# An antibody Fv against a four-helix bundle

The starting design was an antibody Fv whose two chains lay across the helices of a four-helix bundle protein from Candidatus Saccharibacteria. All structures and the effects of all sequence changes were inferred by computation rather than measured.

Target: MVGKITSFESLTVWQETQLFAVEVYKATRTFPKEELFAITSQLRRAATSISANIAEGFGRTAVNDKVRFYTMAYGSLLEVKNFPYLSEKLGYLRKDRLDNLIEQSVACQKLINAFKTGLKNGQ

Starting design: VH: QVQLQESGGGLVQPRGSLKLSCAASGFIFDNKHMNWVRQAPGKGLEWVARIEHEYYNYATYYADSVRDRFTISRDDSQSMLYLQMNNLKTEDTGIYYCVRDRFGGGLGYWGQGTTLTVSS VL: DIQLTQSPSSLAVSAGEKVTMNCKSSQNLLLPGYNINSLAWYRQKPGQSPKLLIYWASDRASGVPDRFTGSGSGTDFTLTISSVQAEDLAVYYCKQDYSGPTFGGGTKLEIK

Predicted complex (target, then binder):
């Protein structure tokens, strides 16, 4: 787990949120075509925003700017986390996919928060 | 329901070889890091090996006590984890657990274990 | 390798009592850049596989009763059971994930 931080690609929080987006894409591949411009596009857009905001915050100089972007990443994560429950109830998402996405989202949520508070405490 | 079932344990002579298997079901296997953990009779837990999933390039890690003798591998299409053990020693005796990481780290899900006995 | 020393090696208490056990690390387990201590606690009941109780020093795994509390930072960590129950008879292990995972030697808890 320990590594040198030389770029946002080396951040565990970026890597794990990027992989969460991959799983959202995989899960939504089987969604009905009528959802392409509804649930599917909303989920994929929010999912990719998580790691994008982490990369943006990494590139900012001011600590308060970094925290603002990491907070936006957290918000995008919560947006994504809402939809798997709905998607499972609509029959678009198998239980094992739901469980996987929820477990992964909770881990990402805690990791973003730990990254934000680690920045403030030990910059 | 997460299930991990180890198999392939048995009695082996010193310097012998054995391959352990772990069949996984009830979860998405291909994005999970996997581990082997062992426990000698009446002793504590010892982490043995880890293999990361595809998006971490299947990187492998080993405890010093087994490095160069054990090889961890996986088959994502069959949801299988393996441990090839060569040049076995009596201190390798114990129960071997197949263990799935939780997201974010930690050994979250454990199989029932399979027993290896290395004795002449 | 990071050494984890658990104390006491064993103890016996009555049901309902509070139990505290310790794990001391040879190195600081706080991850640079994150507010995460890379330490976990596991319970192994007699004849059973280990079960994750606590990760990141203080976060309870899913389904773990709130009588189990992890605390500590850096090199000194504590697992507390606020009101011990009969089913808590087990060996408890700490484990670090900071570098090359290692377990402590365990603390055996007996219920009188």
């Amino acid at each position: 787990m320990v590594g040198k931080i030389t770029s946002f690609e080396s951040l565990t929080v970026w890597q794990e949120t990027q992989l969460f987006a991959v799983e959202v894409y995989k899960a939504t591949r089987t969604f009905p075509k009528e959802e392409l411009f509804a649930i599917t596009s909303q989920l994929r857009r929010a999912a990719t925003s998580i790691s994008a905001n982490i990369a943006e915050g990494f590139g900012r100089t001011a600590v308060n700017d970094k925290v603002r972007f990491y907070t936006m990443a957290y918000g995008s994560l919560l947006e994504v986390k809402n939809f798997p429950y709905l998607s499972e109830k609509l029959g678009y998402l198998r239980k094992d996919r739901l469980d996987n996405l929820i477990e992964q989202s909770v881990a990402c949520q805690k990791l973003i928060n730990a990254f934000k508070t680690g920045l403030k405490n030990g910059q | 329901q997460v299930q991990l079932q180890e198999s392939g344990g048995g009695l082996v002579q010193p310097r012998g070889s054995l391959k352990l298997s772990c069949a996984a079901s009830g979860f998405i296997f291909d994005n999970k890091h996997m581990n082997w953990v062992r426990q000698a009779p009446g002793k504590g837990l010892e982490w043995v090996a880890r293999i990361e999933h595809e998006y971490y390039n299947y990187a492998t890690y080993y405890a010093d006590s087994v490095r160069d003798r054990f090889t961890i591998s996986r088959d994502d299409s069959q949801s299988m984890l393996y441990l090839q053990m060569n040049n076995l020693k009596t201190e390798d005796t114990g129960i071997y657990y197949c263990v799935r990481d939780r997201f974010g780290g930690g050994l979250g899900y454990w199989g029932q274990g399979t027993t290896l006995t290395v004795s002449s | 390798d990071i050494q984890l020393t658990q104390s006491p090696s064993s103890l016996a208490v009555s049901a309902g009592e509070k139990v505290t056990m310790n794990c001391k690390s040879s190195q600081n387990l706080l991850l640079p850049g994150y507010n995460i201590n890379s330490l976990a606690w596991y319970r192994q009941k007699p004849g059973q596989s280990p079960k994750l109780l606590i990760y990141w020093a203080s976060d309870r795994a899913s389904g773990v009763p709130d009588r189990f509390t992890g605390s500590g930072s850096g090199t000194d960590f504590t697992l507390t059971i606020s009101s011990v129950q009969a089913e808590d008879l087990a060996v408890y292990y700490c484990k670090q994930d900071y570098s090359g995972p290692t377990f402590g030697g365990g603390t055996k808890l007996e219920i009188k």

Heavy-chain residues carry the prefix H:, light-chain residues L:, and target residues none. Numbering runs sequentially along each chain rather than following an antibody scheme.

The heavy chain met a largely polar surface. H:N31 and H:K32 hydrogen-bonded to E23 and N100 respectively, and H:R100 formed a salt bridge with E103. Nearby, H:Y55 and H:Y56 covered L19. The light chain set L:Y34 against a hydrophobic patch of V13, L111 and F115, while L:W56 and L:D59 flanked K110. Each trial was built on, and compared with, the best design so far, called the reference.

## The CDR-H1 and CDR-L1 edges

Trial 1 combined H:I28T with L:S38G and gave a large predicted loss. H:I28 had rested against R97 and N100, whereas L:S38 had no consistent target contact. Threonine offers less nonpolar surface and glycine can loosen a loop, so either might have contributed, but the variant could not be placed reliably on the target.

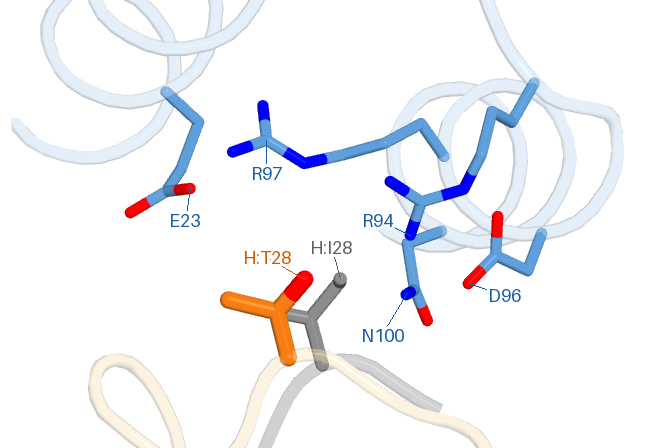
H:I28T near R97 and N100, with the old side chain in gray, the new one in orange and target residues in blue. Only one of the repeated predictions is pictured each time, with dashes for its possible hydrogen bonds; the discussion ignores those that don't recur across predictions.

In trial 2, L:N35D was predicted to bind better, and it became the reference. Both residues made a backbone-to-backbone hydrogen bond with A114 and lay against T117, so the local contacts did not explain the gain. An unfavorable approach between the like charges of H:D30 and E23 also disappeared, though far from the mutation.

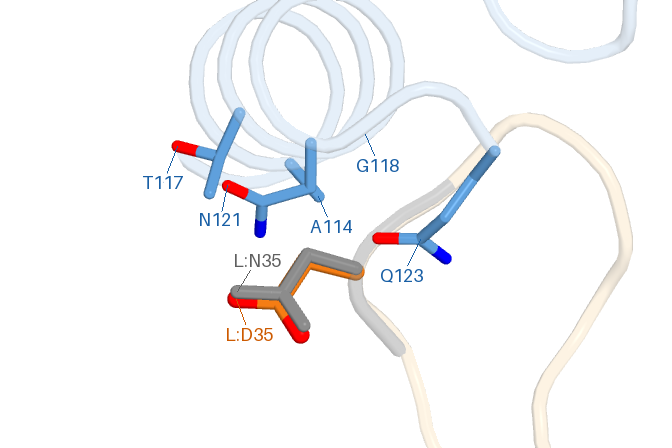
L:N35D beside A114, T117 and G118.

## The heavy-chain loops and the CDR-L1 backbone

The pair H:D30L and H:Y56Q, in trial 3, was predicted to bind much worse. H:D30 had no lasting contact, but H:Y56 had hydrogen-bonded to E16 while covering L19. Glutamine can donate a hydrogen bond yet lacks a ring to lay over a leucine. That was a plausible cost, although no dependable pose emerged and the two mutations were not separated.

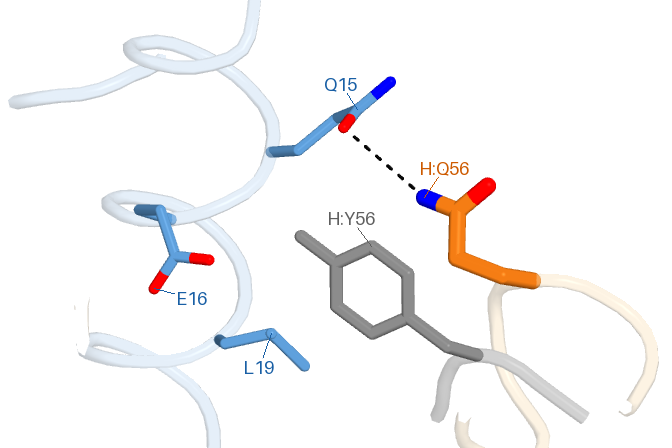
H:Y56Q with Q15, E16 and L19.

A large predicted loss followed H:F103Y and the reversion L:D35N in trial 4. H:F103 had fitted against N100, E103 and Q104, with its backbone hydrogen-bonded to E103. The added hydroxyl may have crowded that site, but the variant's position was too uncertain to tell, and the reversion also undid the earlier gain.

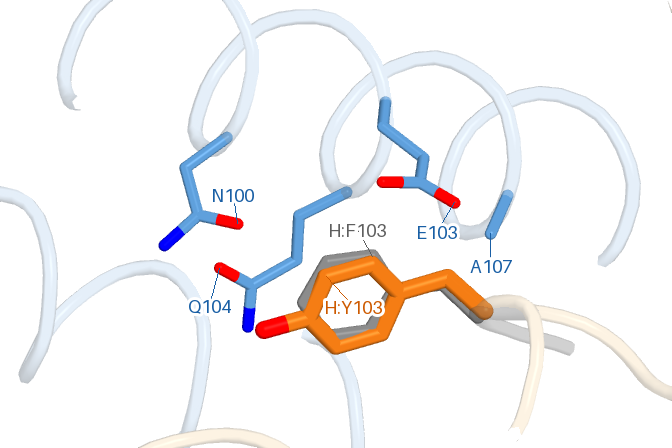
H:F103Y among N100, E103, Q104 and A107.

Trial 5 paired L:D35N with L:P101Q and was predicted to bind worse. The asparagine still touched T117 but lacked the backbone bond to A114, while L:P32 gained contact with V2. Neither residue at L:101 engaged the target consistently. The result agreed with trial 2, although asparagine had made that bond in the starting design, so the proline replacement may have shared responsibility.

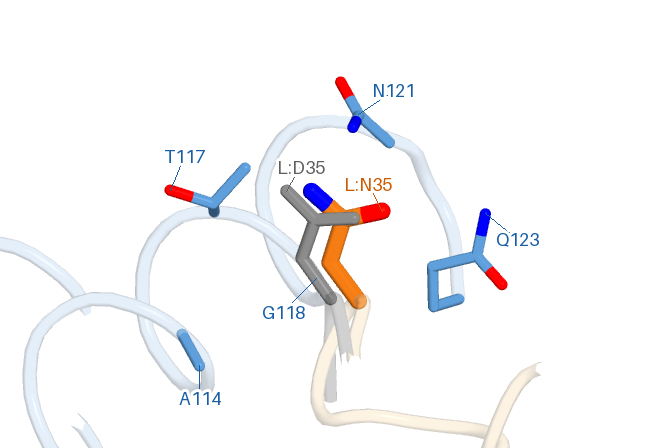
L:D35N next to A114 and T117.

## The hydrogen-bonding residues of CDR-L1 and CDR-H1

For trial 6, L:L30Q and L:Y34T together produced a large predicted loss. L:L30 had only grazed Q123. L:Y34 had done far more, hydrogen-bonding to the backbone of T12 and V13, covering V13, L111 and F115, and bonding through its own backbone to Q123. Threonine keeps a hydroxyl but has little of that reach, making it the likelier cause, though no reliable pose was available to confirm this.

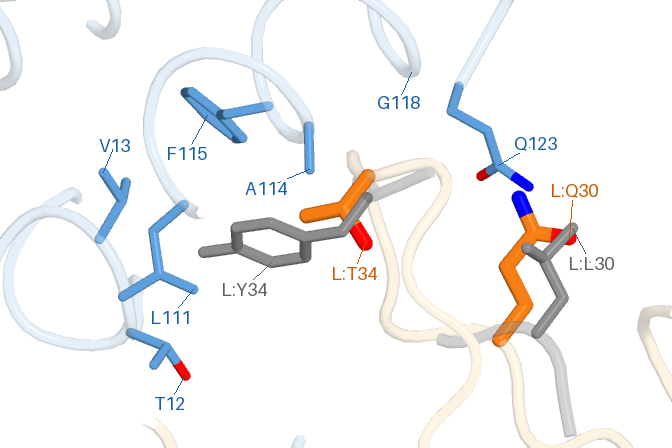
L:Y34T and L:L30Q with T12, V13, L111, F115 and Q123.

With H:N31H and L:L30S, trial 7 was predicted to bind far worse. The small amide of H:N31 had hydrogen-bonded to both E23 and N100. Histidine is polar too, but its bulkier ring may not have matched that spacing. The complex could not be modelled with confidence, and the loss of L:L30 remained an alternative explanation.

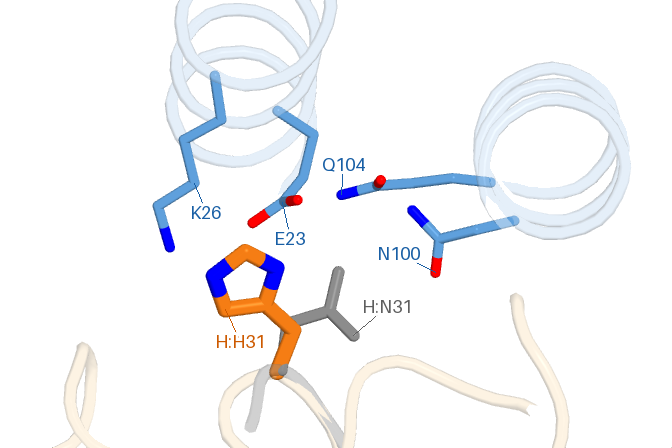
H:N31H near E23 and N100, with the variant laid onto the earlier design's pose.

Trial 8 introduced H:N31L and L:D59E, and the predicted loss was large. Leucine has no side-chain group that could replace the bonds to E23 and N100. Glutamate retained the charge with which L:D59 had paired with K110, but on a longer arm. No trustworthy pose resulted; taken with trial 7, this suggested a need for asparagine at H:31 without isolating it.

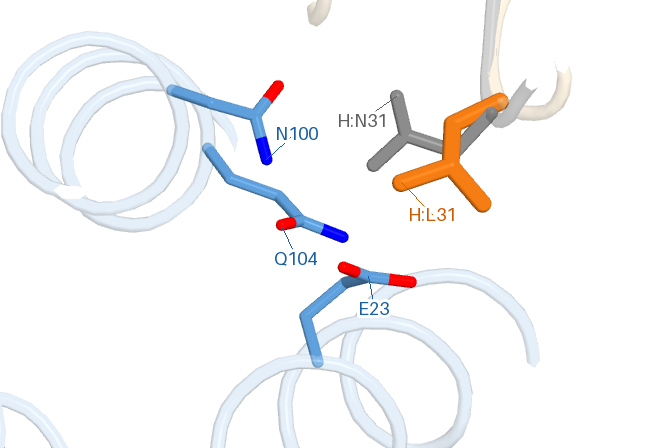
H:N31L with E23, N100 and Q104.

## Tyrosines on the hydrophobic patches

On its own, L:Y34L was predicted to bind worse in trial 9. Leucine touched A114 and F115, and L:D35 gained packing against A114, but the position lost its hydrogen bonds and its contacts with V13 and L111. Hydrophobicity alone apparently fell short at a site where tyrosine could both cover the patch and reach the target backbone.

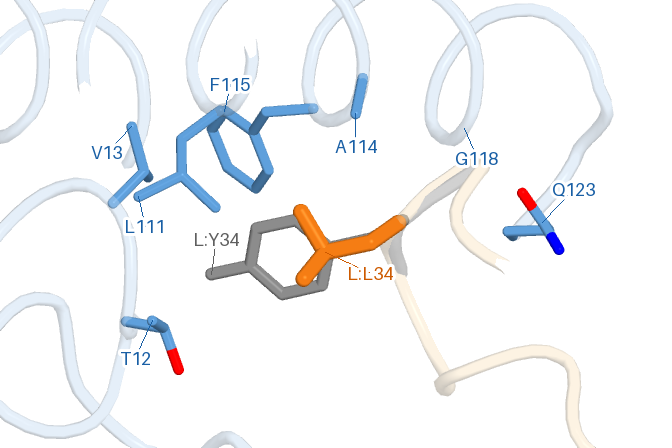
L:Y34L among T12, V13, L111, A114 and F115.

Trial 10 made the single mutation H:Y55V, at a predicted loss. The tyrosine had spanned L19 and V22, whereas valine reached only L19. The bond from H:N31 to N100 also vanished, suggesting that the larger side chain helped to seat the neighboring loop as well as burying nonpolar surface.

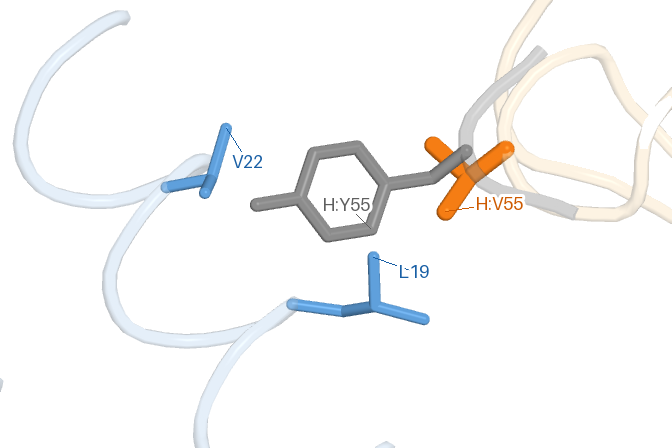
H:Y55V against L19 and V22.

## CDR-H3 and the surface around T12

Trial 11 brought together H:F103V and H:G104Y for a predicted gain, and both were carried forward. Valine kept the backbone bond to E103 and the packing on E103 and Q104, exchanging contact with N100 for A107. Where glycine had merely brushed A107, tyrosine reached T12 and L111. Elsewhere, H:Y56 shifted from L19 to Q15, and L:Y34 from L111 to A114. Moving the ring one position along may have filled the interface better, but neither mutation was tested alone.

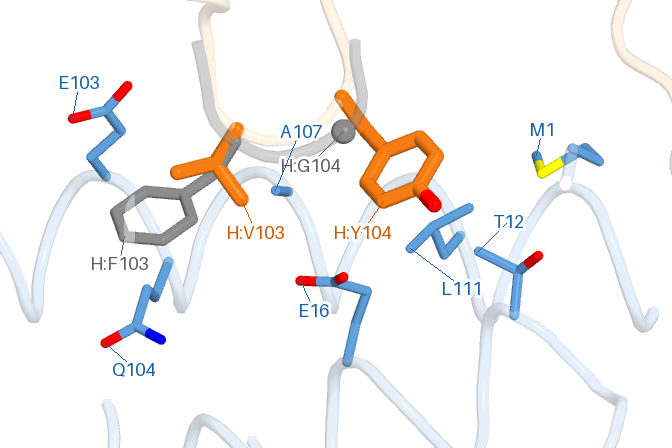
H:F103V and H:G104Y with T12, E103, Q104, A107 and L111.

After H:D101E and L:L31K in trial 12, the design was predicted to bind better and became the new reference. L:L31 had made only a glancing contact with Q123, whereas lysine lay along T12 and hydrogen-bonded to it, a role suited to a long chain with a polar tip. H:E101 just reached E103, where aspartate had made no stable contact, and L:Y34 regained L111. The lysine offered the clearer explanation, but the gain belonged to the pair.

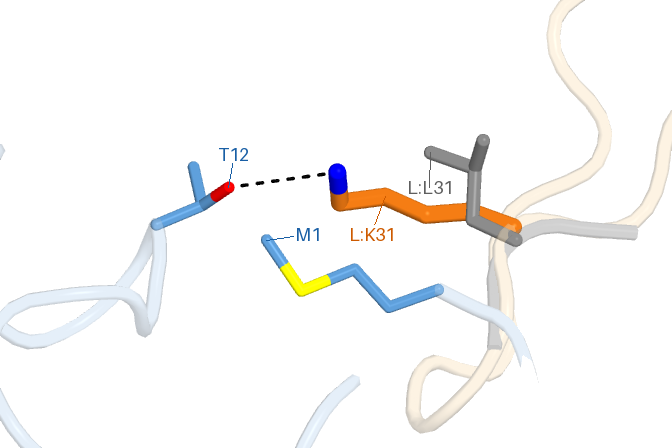
L:L31K with M1 and T12.

## The helix from E103 to T117

Trial 13, L:D35S, left predicted binding essentially unchanged, so aspartate stayed. Serine preserved both the backbone bond to A114 and the contact with T117. A negative charge was apparently unnecessary here, at least in this reference, and the position seemed to work mainly through its backbone.

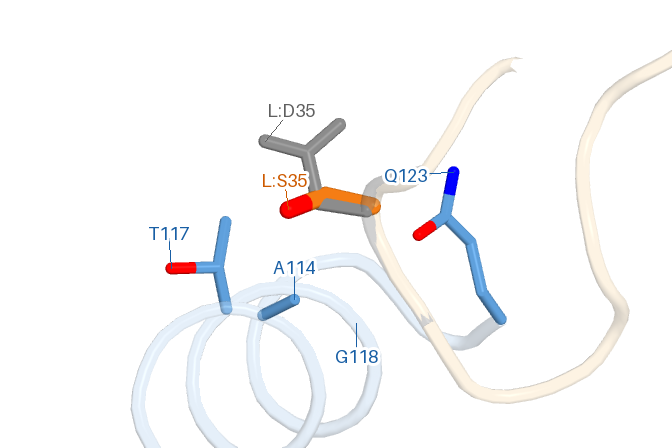
L:D35S beside A114 and T117.

The mutations H:V103L and L:Y55K gave a predicted loss in trial 14. Leucine still met E103 and Q104 but lost A107 and the backbone bond. At the framework position L:55, a tyrosine that by then only skimmed K110 became a lysine, bringing two positive charges together. Either poorer fit or repulsion could have outweighed the new packing of L:D59 on K110.

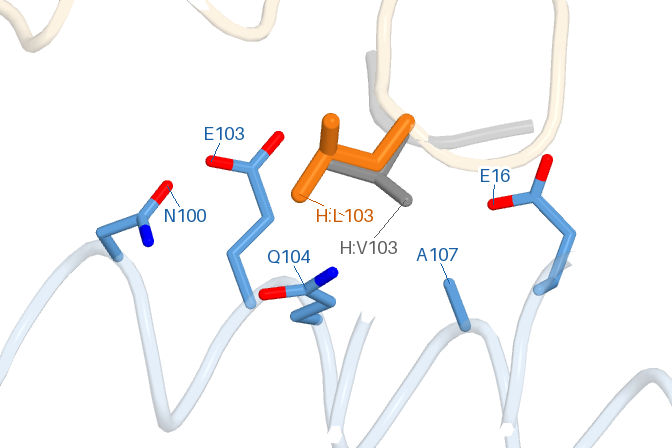
H:V103L with E103, Q104 and A107.

In trial 15, H:Y104E with L:Y55W made no appreciable difference to predicted binding, and the reference was kept. Glutamate gave up T12 and L111 but touched A107 and formed a salt bridge with K110, while tryptophan found no persistent contact. H:N31 lost both hydrogen bonds, and H:V103 lost A107. The new charge pair may have offset these losses, which also showed that the H:N31 bonds were not indispensable in every setting.

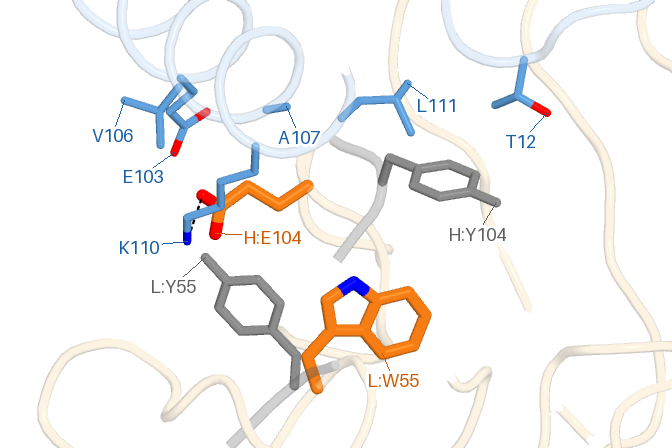
H:Y104E and L:Y55W with T12, A107, K110 and L111.

## The interface as a whole

The best design was that of trial 12, carrying H:D101E, H:F103V, H:G104Y, L:L31K and L:N35D. It was predicted to bind far better than the starting design, with a confidently modelled interface.

Final design: VH: QVQLQESGGGLVQPRGSLKLSCAASGFIFDNKHMNWVRQAPGKGLEWVARIEHEYYNYATYYADSVRDRFTISRDDSQSMLYLQMNNLKTEDTGIYYCVRERVYGGLGYWGQGTTLTVSS VL: DIQLTQSPSSLAVSAGEKVTMNCKSSQNLLKPGYDINSLAWYRQKPGQSPKLLIYWASDRASGVPDRFTGSGSGTDFTLTISSVQAEDLAVYYCKQDYSGPTFGGGTKLEIK

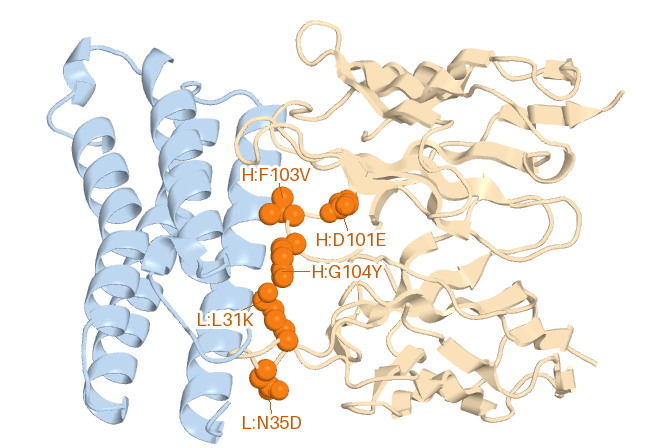
The final complex, with the target in pale blue, the binder in pale orange and the side chains that differ from the start as orange spheres.

The predictions favored tyrosines on two hydrophobic patches, the preferences best supported by single mutations. L:Y34 covered V13, L111 and F115 while bonding to the target backbone, and H:Y55 spanned L19 and V22. Aspartate or serine suited L:35, beside A114. From paired mutations came more tentative preferences for compact valine at H:103, tyrosine or glutamate at H:104, and lysine at L:31 to reach T12.

Around these, the favored design retained H:N31 between E23 and N100, H:Y56 on E16 and L19, H:I28 and L:W56 for packing, and salt bridges from H:R100 to E103 and L:D59 to K110. The predictions argued against shortening the tyrosines at L:34 and H:55 or restoring asparagine at L:35 and, less certainly, against replacing H:N31 or placing a positive charge beside K110.